The target was an acyl-CoA dehydrogenase from Penicillium, possibly a single domain of it: MAISPHASYSLEDVASHNQENSLWVIIDDKIFDLTSYLDDHPGGKKVLLSVGGQDATKKYHKYHRPAIMHKYGNDLCIGTLRRDSKPGKGLQKLFSSIFHR

The starting antibody Fv, its heavy and light chains each numbered sequentially: VH: EVQLQESGPSLVKPSQTLSLTCSVTGDSIRLLSRSWIRKFPGNKLEYMGYISIFWFTNYHPSLKSRISITRDTSKNQHYLQLSSVTTEDTATYYCANTPRSYWGEGTLVTVSA VL: DIVLTQSPATLSVTPGDSVSLSCRASQSVDDDLHWYQQKSHESPRLLIKYASRSLSGIPSRFSGSGSGTDFTLSINSVETEDFGMYFCQQQDDDPPTFGGGTKLEIK

Co-folded model of the target and the binder:
Amino acid sequence: MAISPHASYSLEDVASHNQENSLWVIIDDKIFDLTSYLDDHPGGKKVLLSVGGQDATKKYHKYHRPAIMHKYGNDLCIGTLRRDSKPGKGLQKLFSSIFHR
Amino acid sequence: EVQLQESGPSLVKPSQTLSLTCSVTGDSIRLLSRSWIRKFPGNKLEYMGYISIFWFTNYHPSLKSRISITRDTSKNQHYLQLSSVTTEDTATYYCANTPRSYWGEGTLVTVSA
Amino acid sequence: DIVLTQSPATLSVTPGDSVSLSCRASQSVDDDLHWYQQKSHESPRLLIKYASRSLSGIPSRFSGSGSGTDFTLSINSVETEDFGMYFCQQQDDDPPTFGGGTKLEIK
Repeated sequence: MAISPHASYSLEDVASHNQENSLWVIIDDKIFDLTSYLDDHPGGKKVLLSVGGQDATKKYHKYHRPAIMHKYGNDLCIGTLRRDSKPGKGLQKLFSSIFHR
Repeated sequence: EVQLQESGPSLVKPSQTLSLTCSVTGDSIRLLSRSWIRKFPGNKLEYMGYISIFWFTNYHPSLKSRISITRDTSKNQHYLQLSSVTTEDTATYYCANTPRSYWGEGTLVTVSA
Repeated sequence: DIVLTQSPATLSVTPGDSVSLSCRASQSVDDDLHWYQQKSHESPRLLIKYASRSLSGIPSRFSGSGSGTDFTLSINSVETEDFGMYFCQQQDDDPPTFGGGTKLEIK
């Protein structure tokens, strides 16, 4: 049994990780770092970038069997989603930085 | 050091289901993603579909009604099933990891009566 | 589907020649274009990924260029082991697709 990290991230923290050099997604309130798999993804990098920094839970369950994430996802999990009681201007700032190079 | 090997029948009759196994050795993280590609007589390649580590199975639209790509991570194996085959499905079938750096040796499957 | 058109279909050369193989996409694939070599009775081998990125273990005489819709694989000073089929492949848009191939053969 592996002990998972207890790091907690806000939606604002995750949203900025939507680029080729840092790509995070949220699945079932867990945050996964996909950066090292971007160039190795079988459907190309554009598909993964389209969900970067976002909650992909609905898309994940549409296309995959749940057991796959349970068995192998722990190696890529970097923390859990903390839901702030006060969603704020930070999310708007992160979305406005989508053009970040 | 990653090695891929396709296995399964070399001859399948029309209307049957073609079932192939891809056995993988080496780095286990890379073993979670798999593409299936086939080469027709005449050297035409077709990307049949893929299964990714997290949430993508994606199939070529012309095959979507009859293809299934699955895996058994405890055995380091991936599977291709193609139902209702015809002679037009005669091809060499490859499994590959992504990006297409590693390919299996390929297995010729002939569909004939 | 994105159609990849490779030209020429066959290219006959003498070892030592330098050659260019063309791949044109029916719509932009950005840099998500990859080149493979397949010799007789062998599996495809990735030569260049993402239009122009070199790979460990691939001879430096192979190079790639282009973006968007027009891509080129260049082989400086063809060697006898280079003869075979060359395919381009895109994965910018689903489904991923392959070009029809260029056969490189000895003159």

Nothing was measured in a lab, so every structure and outcome here is a computed prediction.

The first variant paired heavy I53L with light Q91N. Heavy Ile53 had only grazed the target's Ile68 and Leu76, and light Gln91 its loop from His41 to Gly44. Predicted binding was much stronger, and both mutations were kept. The leucine rested on target Tyr37, while the asparagine hydrogen-bonded to the His41 backbone and lay against Gly44. Nearby, heavy Asp27 reached target Lys71 and Tyr72. The shorter amide may have suited the loop, but the credit belonged to the pair.

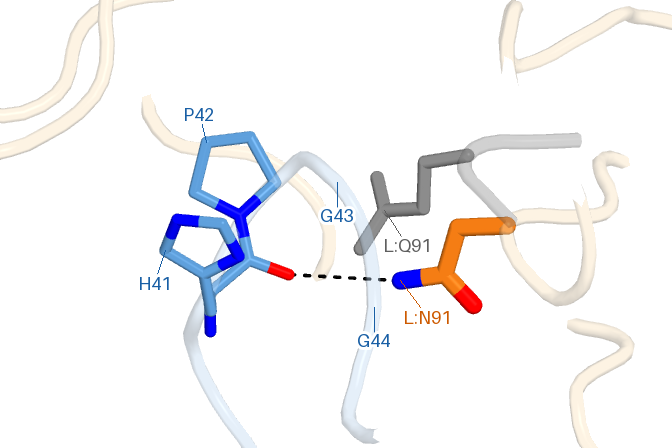
Light Q91N beside target His41 to Gly44, with the old side chain gray, the new one orange and the target blue. Dashes in these pictures mark polar contacts in a single prediction; the discussion ignores those that don't recur across predictions.

Next came heavy R30K/L32Y with light K49N. Heavy Arg30 had hydrogen-bonded to target Ser36, heavy Leu32 had touched Ile68 and Tyr72, and light Lys49 had formed a salt bridge with Asp40. The modelled interface deteriorated. The tyrosine reached target Tyr37 and Tyr72, but the new lysine hardly engaged and the asparagine found no lasting partner. Losing the salt bridge was one plausible cost.

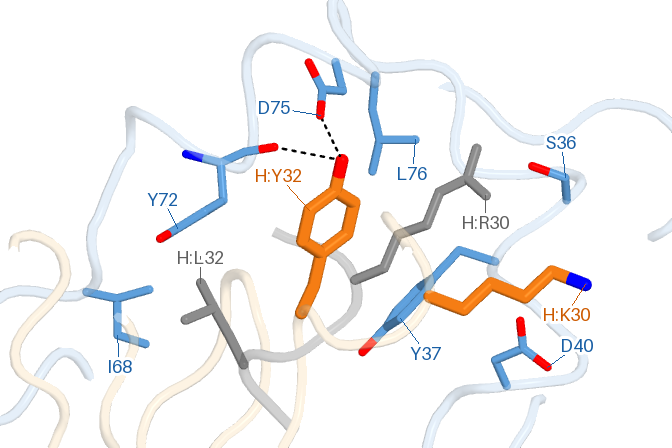
Heavy R30K/L32Y among target residues including Ser36, Tyr37, Ile68 and Tyr72.

Heavy R30E reversed the charge of that same arginine, the partner of target Ser36. The ranking stayed about level, and the mutation was not kept. The glutamate merely brushed target Tyr37, so the Ser36 bond seemed dispensable.

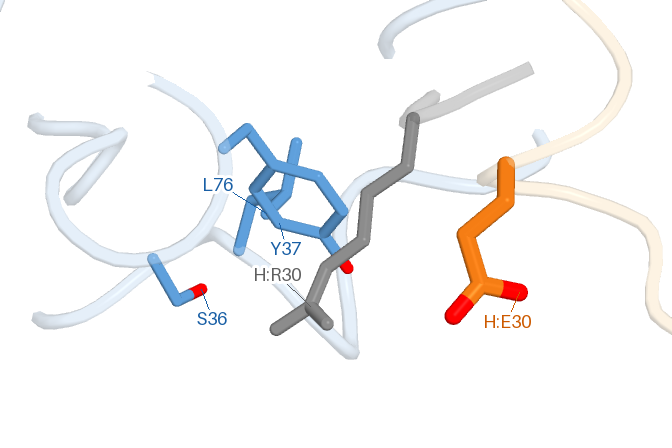
Heavy R30E with target Ser36, Tyr37 and Leu76.

Heavy W55G was then combined with light D32E. The tryptophan had leaned on target Tyr60, and the aspartate had skimmed Lys45. This variant ranked far lower. The glutamate bonded to the backbone of target Lys45 and Lys46, but the glycine scarcely met His64, and heavy Asp27 lost its partners. Either the missing ring or the longer acid could have unsettled the fit.

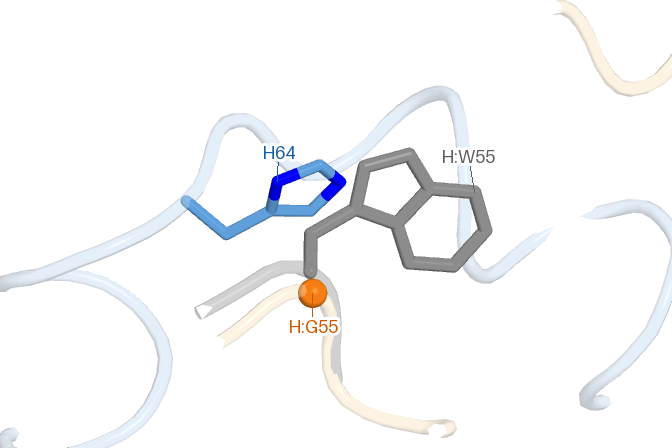
Heavy W55G near target His64, with the old binder laid onto the new pose.

Heavy L32P replaced the leucine lying against target Ile68 and Tyr72. The predicted effect was neutral, and the leucine stayed. Proline touched target Tyr37, His70 and Tyr72, while heavy Asp27 let go of Lys71 and Tyr72, so gains and losses may have cancelled.

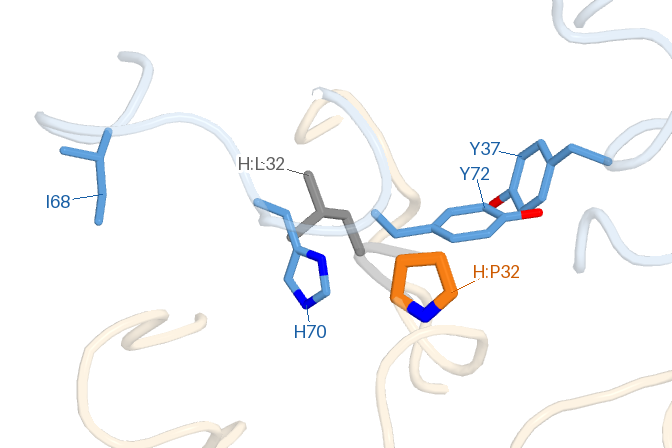
Heavy L32P with target Tyr37, Ile68, His70 and Tyr72.

Heavy D27T changed that aspartate directly, which had a salt bridge to target Lys71 and a hydrogen bond to Tyr72. Predicted binding was weaker. Threonine held on to nothing, the binder moved, and heavy Ile29 left target Tyr72 and Leu76. The acid probably helped anchor this arrangement, although the previous variant had shown that its contacts could be traded for others.

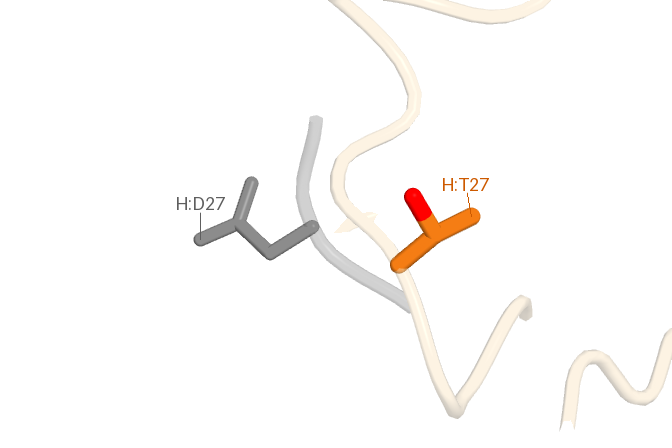
Heavy D27T, with the old binder laid onto the new pose and no target residue near enough to draw.

In heavy Y50H/S52T with light N91G, all the mutations faced one target loop. Heavy Tyr50 had covered His41, Pro42 and Gly43, heavy Ser52 had grazed His41, and light Asn91 had bonded to that histidine's backbone. The predicted effect was strongly negative. No reliable complex emerged, leaving no new contacts to read. Shrinking the ring and removing the amide together may have left the loop unsupported.

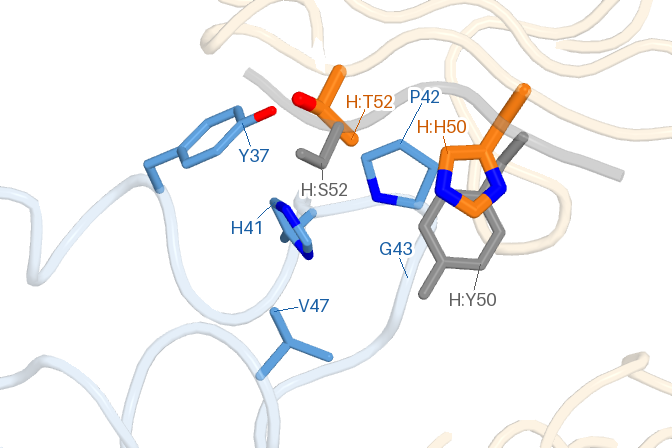
Heavy Y50H/S52T with target Tyr37, His41, Pro42, Gly43 and Val47.

The next variant was heavy D27K/L32I/Y50F. The aspartate had held target Lys71 and Tyr72, the leucine Ile68 and Tyr72, and the tyrosine His41 to Gly43. It ranked lower. Isoleucine kept Tyr72 and phenylalanine kept Pro42 and Gly43, but the lysine made no stable contact. As with threonine, losing the acid at heavy 27 was a likely contributor.

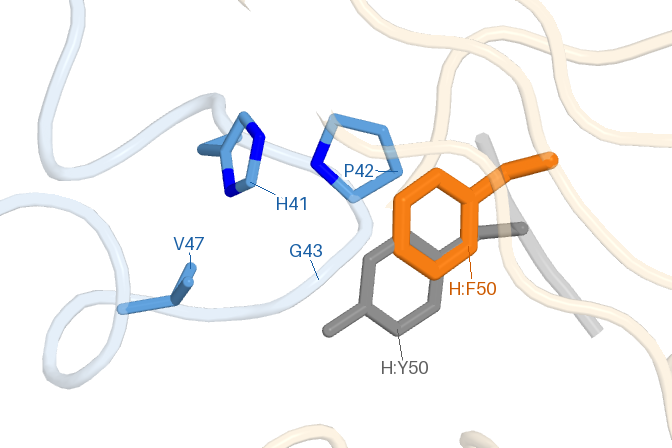
Heavy Y50F with target His41, Pro42, Gly43 and Val47.

Heavy S28V came with light R53F. The serine had just reached target Tyr72, while the arginine had paired with Asp39, close to the like charge of Lys45. The modelled interface deteriorated sharply, and the binder could not be placed with confidence. Phenylalanine cannot form a salt bridge, which made it the likelier culprit, though it was not tested alone.

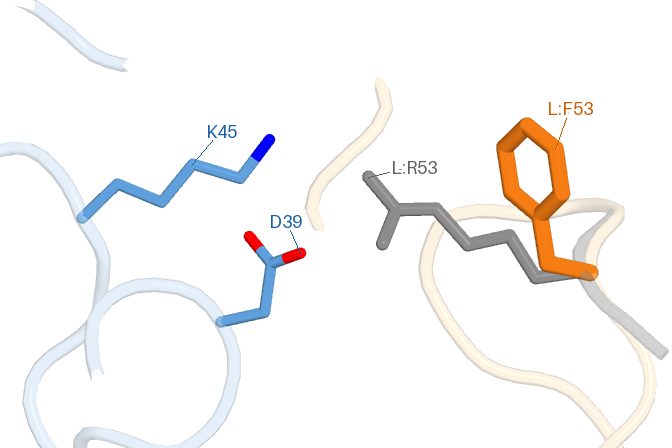
Light R53F by target Asp39 and Lys45, with the variant laid onto the earlier design's pose.

Heavy L53T/P99N replaced a leucine resting on target Tyr37 and a proline hovering by Asp39 to Pro42. Predicted binding weakened. Threonine hydrogen-bonded to target Tyr37 and His64, and asparagine to the backbone of Asp39 and His41, but light Lys49 and heavy Arg100 lost contact with Asp40. The new bonds perhaps failed to repay what they displaced.

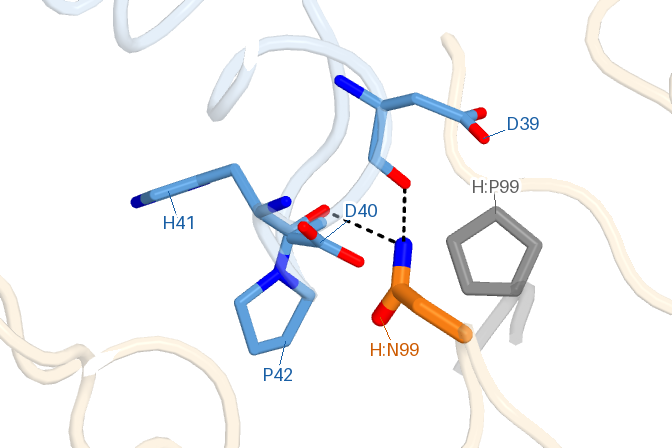
Heavy P99N with target Asp39, Asp40, His41 and Pro42.

Heavy D27T/I29R again changed the aspartate holding target Lys71 and Tyr72, along with an isoleucine set against Tyr72 and Leu76. The predicted effect was negative. Threonine remained idle, and arginine only brushed target Lys71, Tyr72 and Asp75. Since D27T alone had also ranked lower, the arginine evidently offered no rescue.

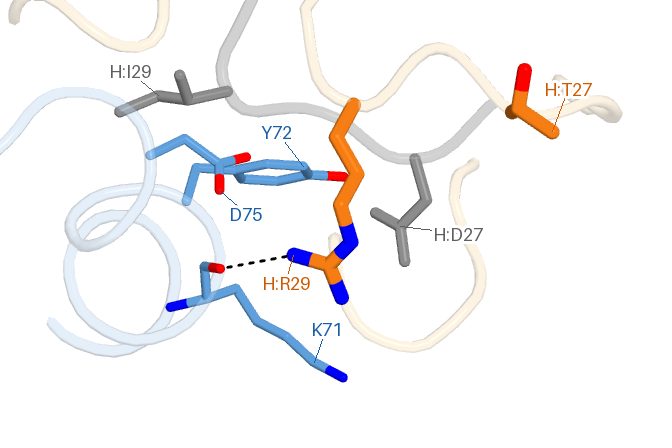
Heavy D27T/I29R near target Lys71, Tyr72 and Asp75, with the old binder laid onto the new pose.

Heavy Y50L/F54I exchanged two aromatic residues for aliphatic ones. The tyrosine had spanned target His41 to Gly43, and the phenylalanine had reached Ile27 and Leu34. The variant ranked far lower and gave no trustworthy binding geometry. Both replacements were hydrophobic, suggesting that ring size or shape mattered at one site or both.

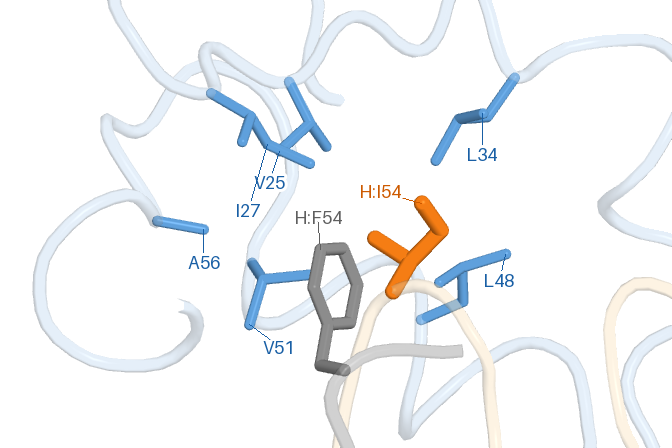
Heavy F54I among target residues including Ile27, Leu34 and Leu48, with the variant laid onto the earlier design's pose.

Heavy L32P/S52D/W55G followed. The leucine had contacted target Ile68 and Tyr72, the serine had grazed His41, and the tryptophan had leaned on Tyr60. The modelled interface improved, making this the best design so far. The binder settled into a different position, giving up the contacts of heavy Asp27. Proline met target Tyr37, His70 and Tyr72, aspartate hydrogen-bonded to His41 and touched Pro42, and the glycine backbone bonded to His64. L32P had been neutral alone and W55G had appeared in a much poorer variant, so the gain may have come from the aspartate or from the combination.

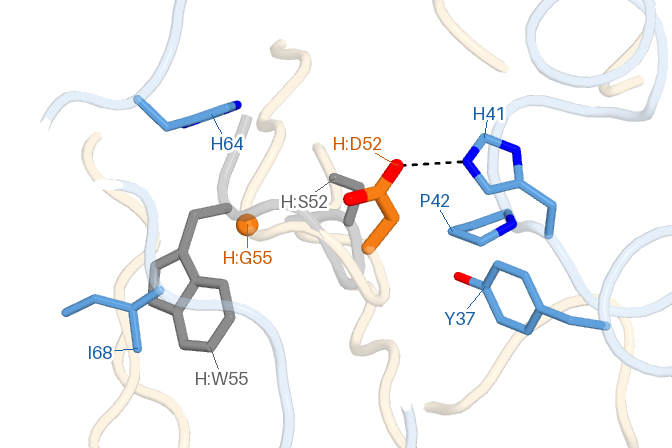
Heavy S52D/W55G with target Tyr37, His41, Pro42, His64 and Ile68, the old binder laid onto the new pose.

On that background, heavy S33F enlarged a serine that hydrogen-bonded to target Tyr37 and touched Pro42. Predicted binding was much weaker. The ring contacted target Tyr37 and Asp40 to Pro42, but the binder was displaced and heavy Asp52 lost its bond to His41. The site seemed too tight for such bulk.

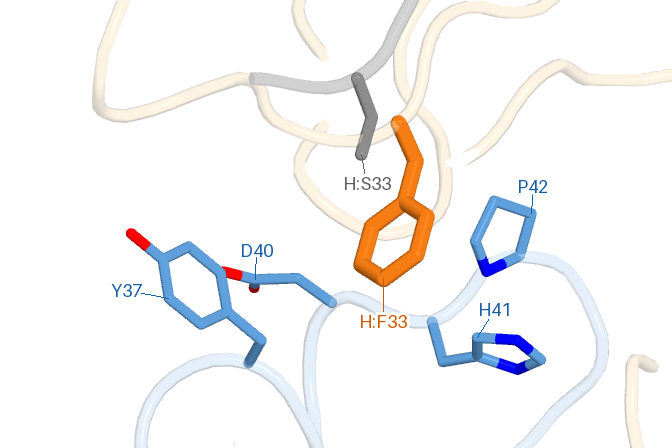
Heavy S33F with target Tyr37, Asp40, His41 and Pro42.

Light N91Y replaced the asparagine that bonded to the target's His41 backbone and lay against Gly44. The ranking hardly moved, and asparagine was retained. Tyrosine spread over target Pro42 to Gly44, while heavy Pro99 and Arg100 lost Asp40. Ring contact along the loop apparently made up for what was lost.

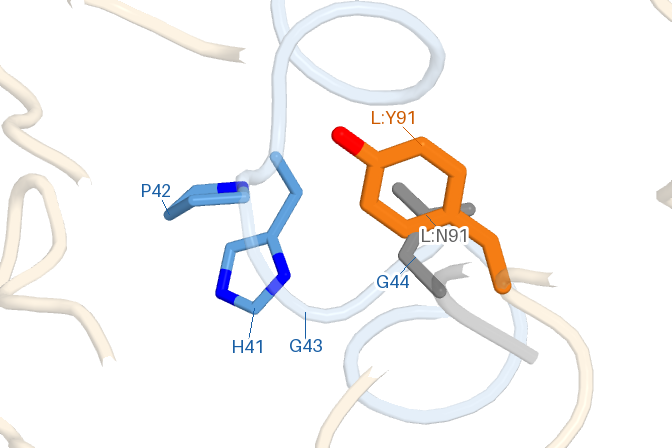
Light N91Y with target His41 to Gly44.

Heavy F54S removed a ring nestled among target Ile27, Leu34, Tyr60 and Met69. The predicted effect was strongly negative. Serine touched Tyr60 and hydrogen-bonded to His64, but reached none of the aliphatic residues. A polar bond was probably poor compensation for an emptied hydrophobic pocket.

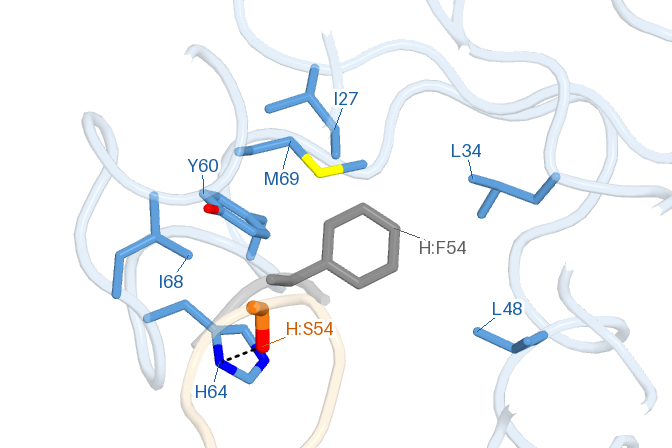
Heavy F54S among target residues including Ile27, Leu34, Tyr60, His64 and Met69.

Heavy R30N shortened the arginine, which by then lay against target Tyr72. Predicted binding was essentially unchanged, and the arginine stayed. Asparagine made the same contact, again suggesting that charge mattered little here.

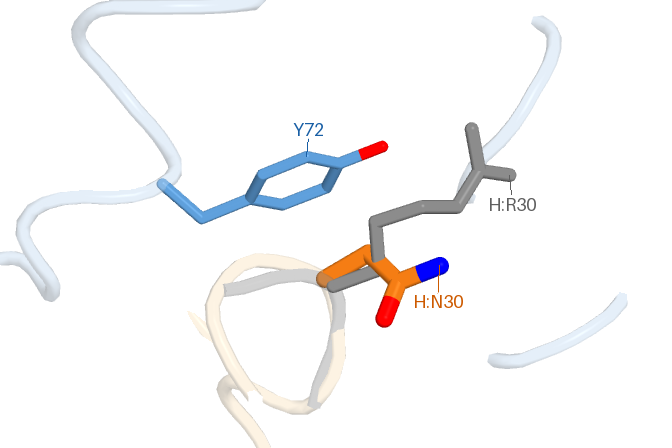
Heavy R30N with target Tyr72.

Heavy P99S replaced the proline resting on target Asp40. This variant ranked higher and was kept. Serine preserved that contact and hydrogen-bonded to both the side chain and the backbone of Asp40, while light Asn91 gained a bond to the Pro42 backbone. Unlike the earlier asparagine variant, it retained the contact between heavy Arg100 and Asp40, perhaps because a small hydroxyl fitted without crowding.

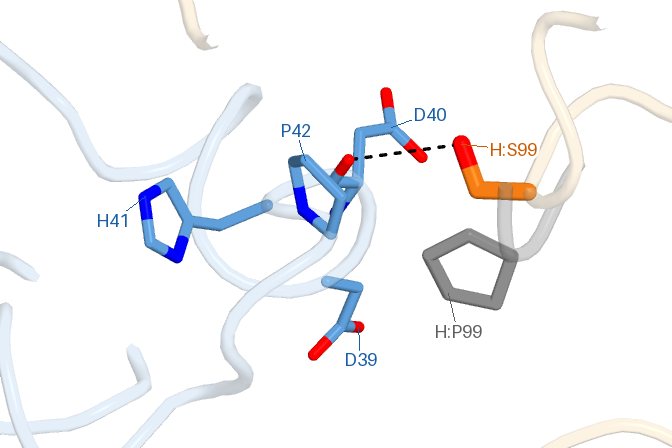
Heavy P99S with target Asp39, Asp40, His41 and Pro42.

That variant was the best overall. Carrying heavy L32P/S52D/I53L/W55G/P99S and light Q91N, it ranked far above the start, with a confidently predicted interface.

Its sequence was: VH: EVQLQESGPSLVKPSQTLSLTCSVTGDSIRLPSRSWIRKFPGNKLEYMGYIDLFGFTNYHPSLKSRISITRDTSKNQHYLQLSSVTTEDTATYYCANTSRSYWGEGTLVTVSA VL: DIVLTQSPATLSVTPGDSVSLSCRASQSVDDDLHWYQQKSHESPRLLIKYASRSLSGIPSRFSGSGSGTDFTLSINSVETEDFGMYFCQQNDDDPPTFGGGTKLEIK

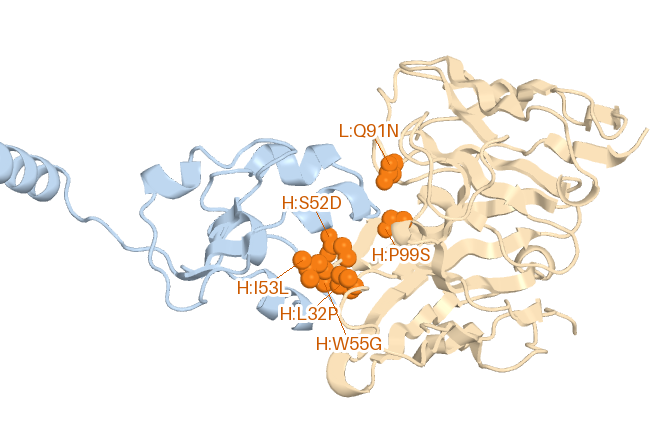
The final complex, with the target pale blue, the binder pale orange and the side chains that differ from the start as orange spheres.

For this target, the predictions favored a large hydrophobic ring at heavy 54, filling the pocket of target Ile27, Leu34, Leu48, Tyr60 and Met69. Around the target's Asp40 to Gly44 stretch, they favored small hydrogen-bonding residues, most clearly serine at heavy 33 and 99. Heavy Asp52 and an aromatic at heavy 50 also held this stretch, though neither was tested alone, and light 91 accepted asparagine or tyrosine.

Around that core, heavy Pro32 and Leu53 covered target Tyr37 and Tyr72. Heavy Arg100 and light Arg53 paired with target Asp40 and Asp39, and light Asp30, Asp31, Asp32 and Asp92 met Lys45 and Lys46. Heavy 30 was tolerant, while heavy 27 preferred its acid in the earlier arrangement. The predictions argued against bulk at heavy 33 or a small polar residue at heavy 54 and, less directly, against giving up the ring at heavy 50 or the salt bridges to target Asp39 and Asp40.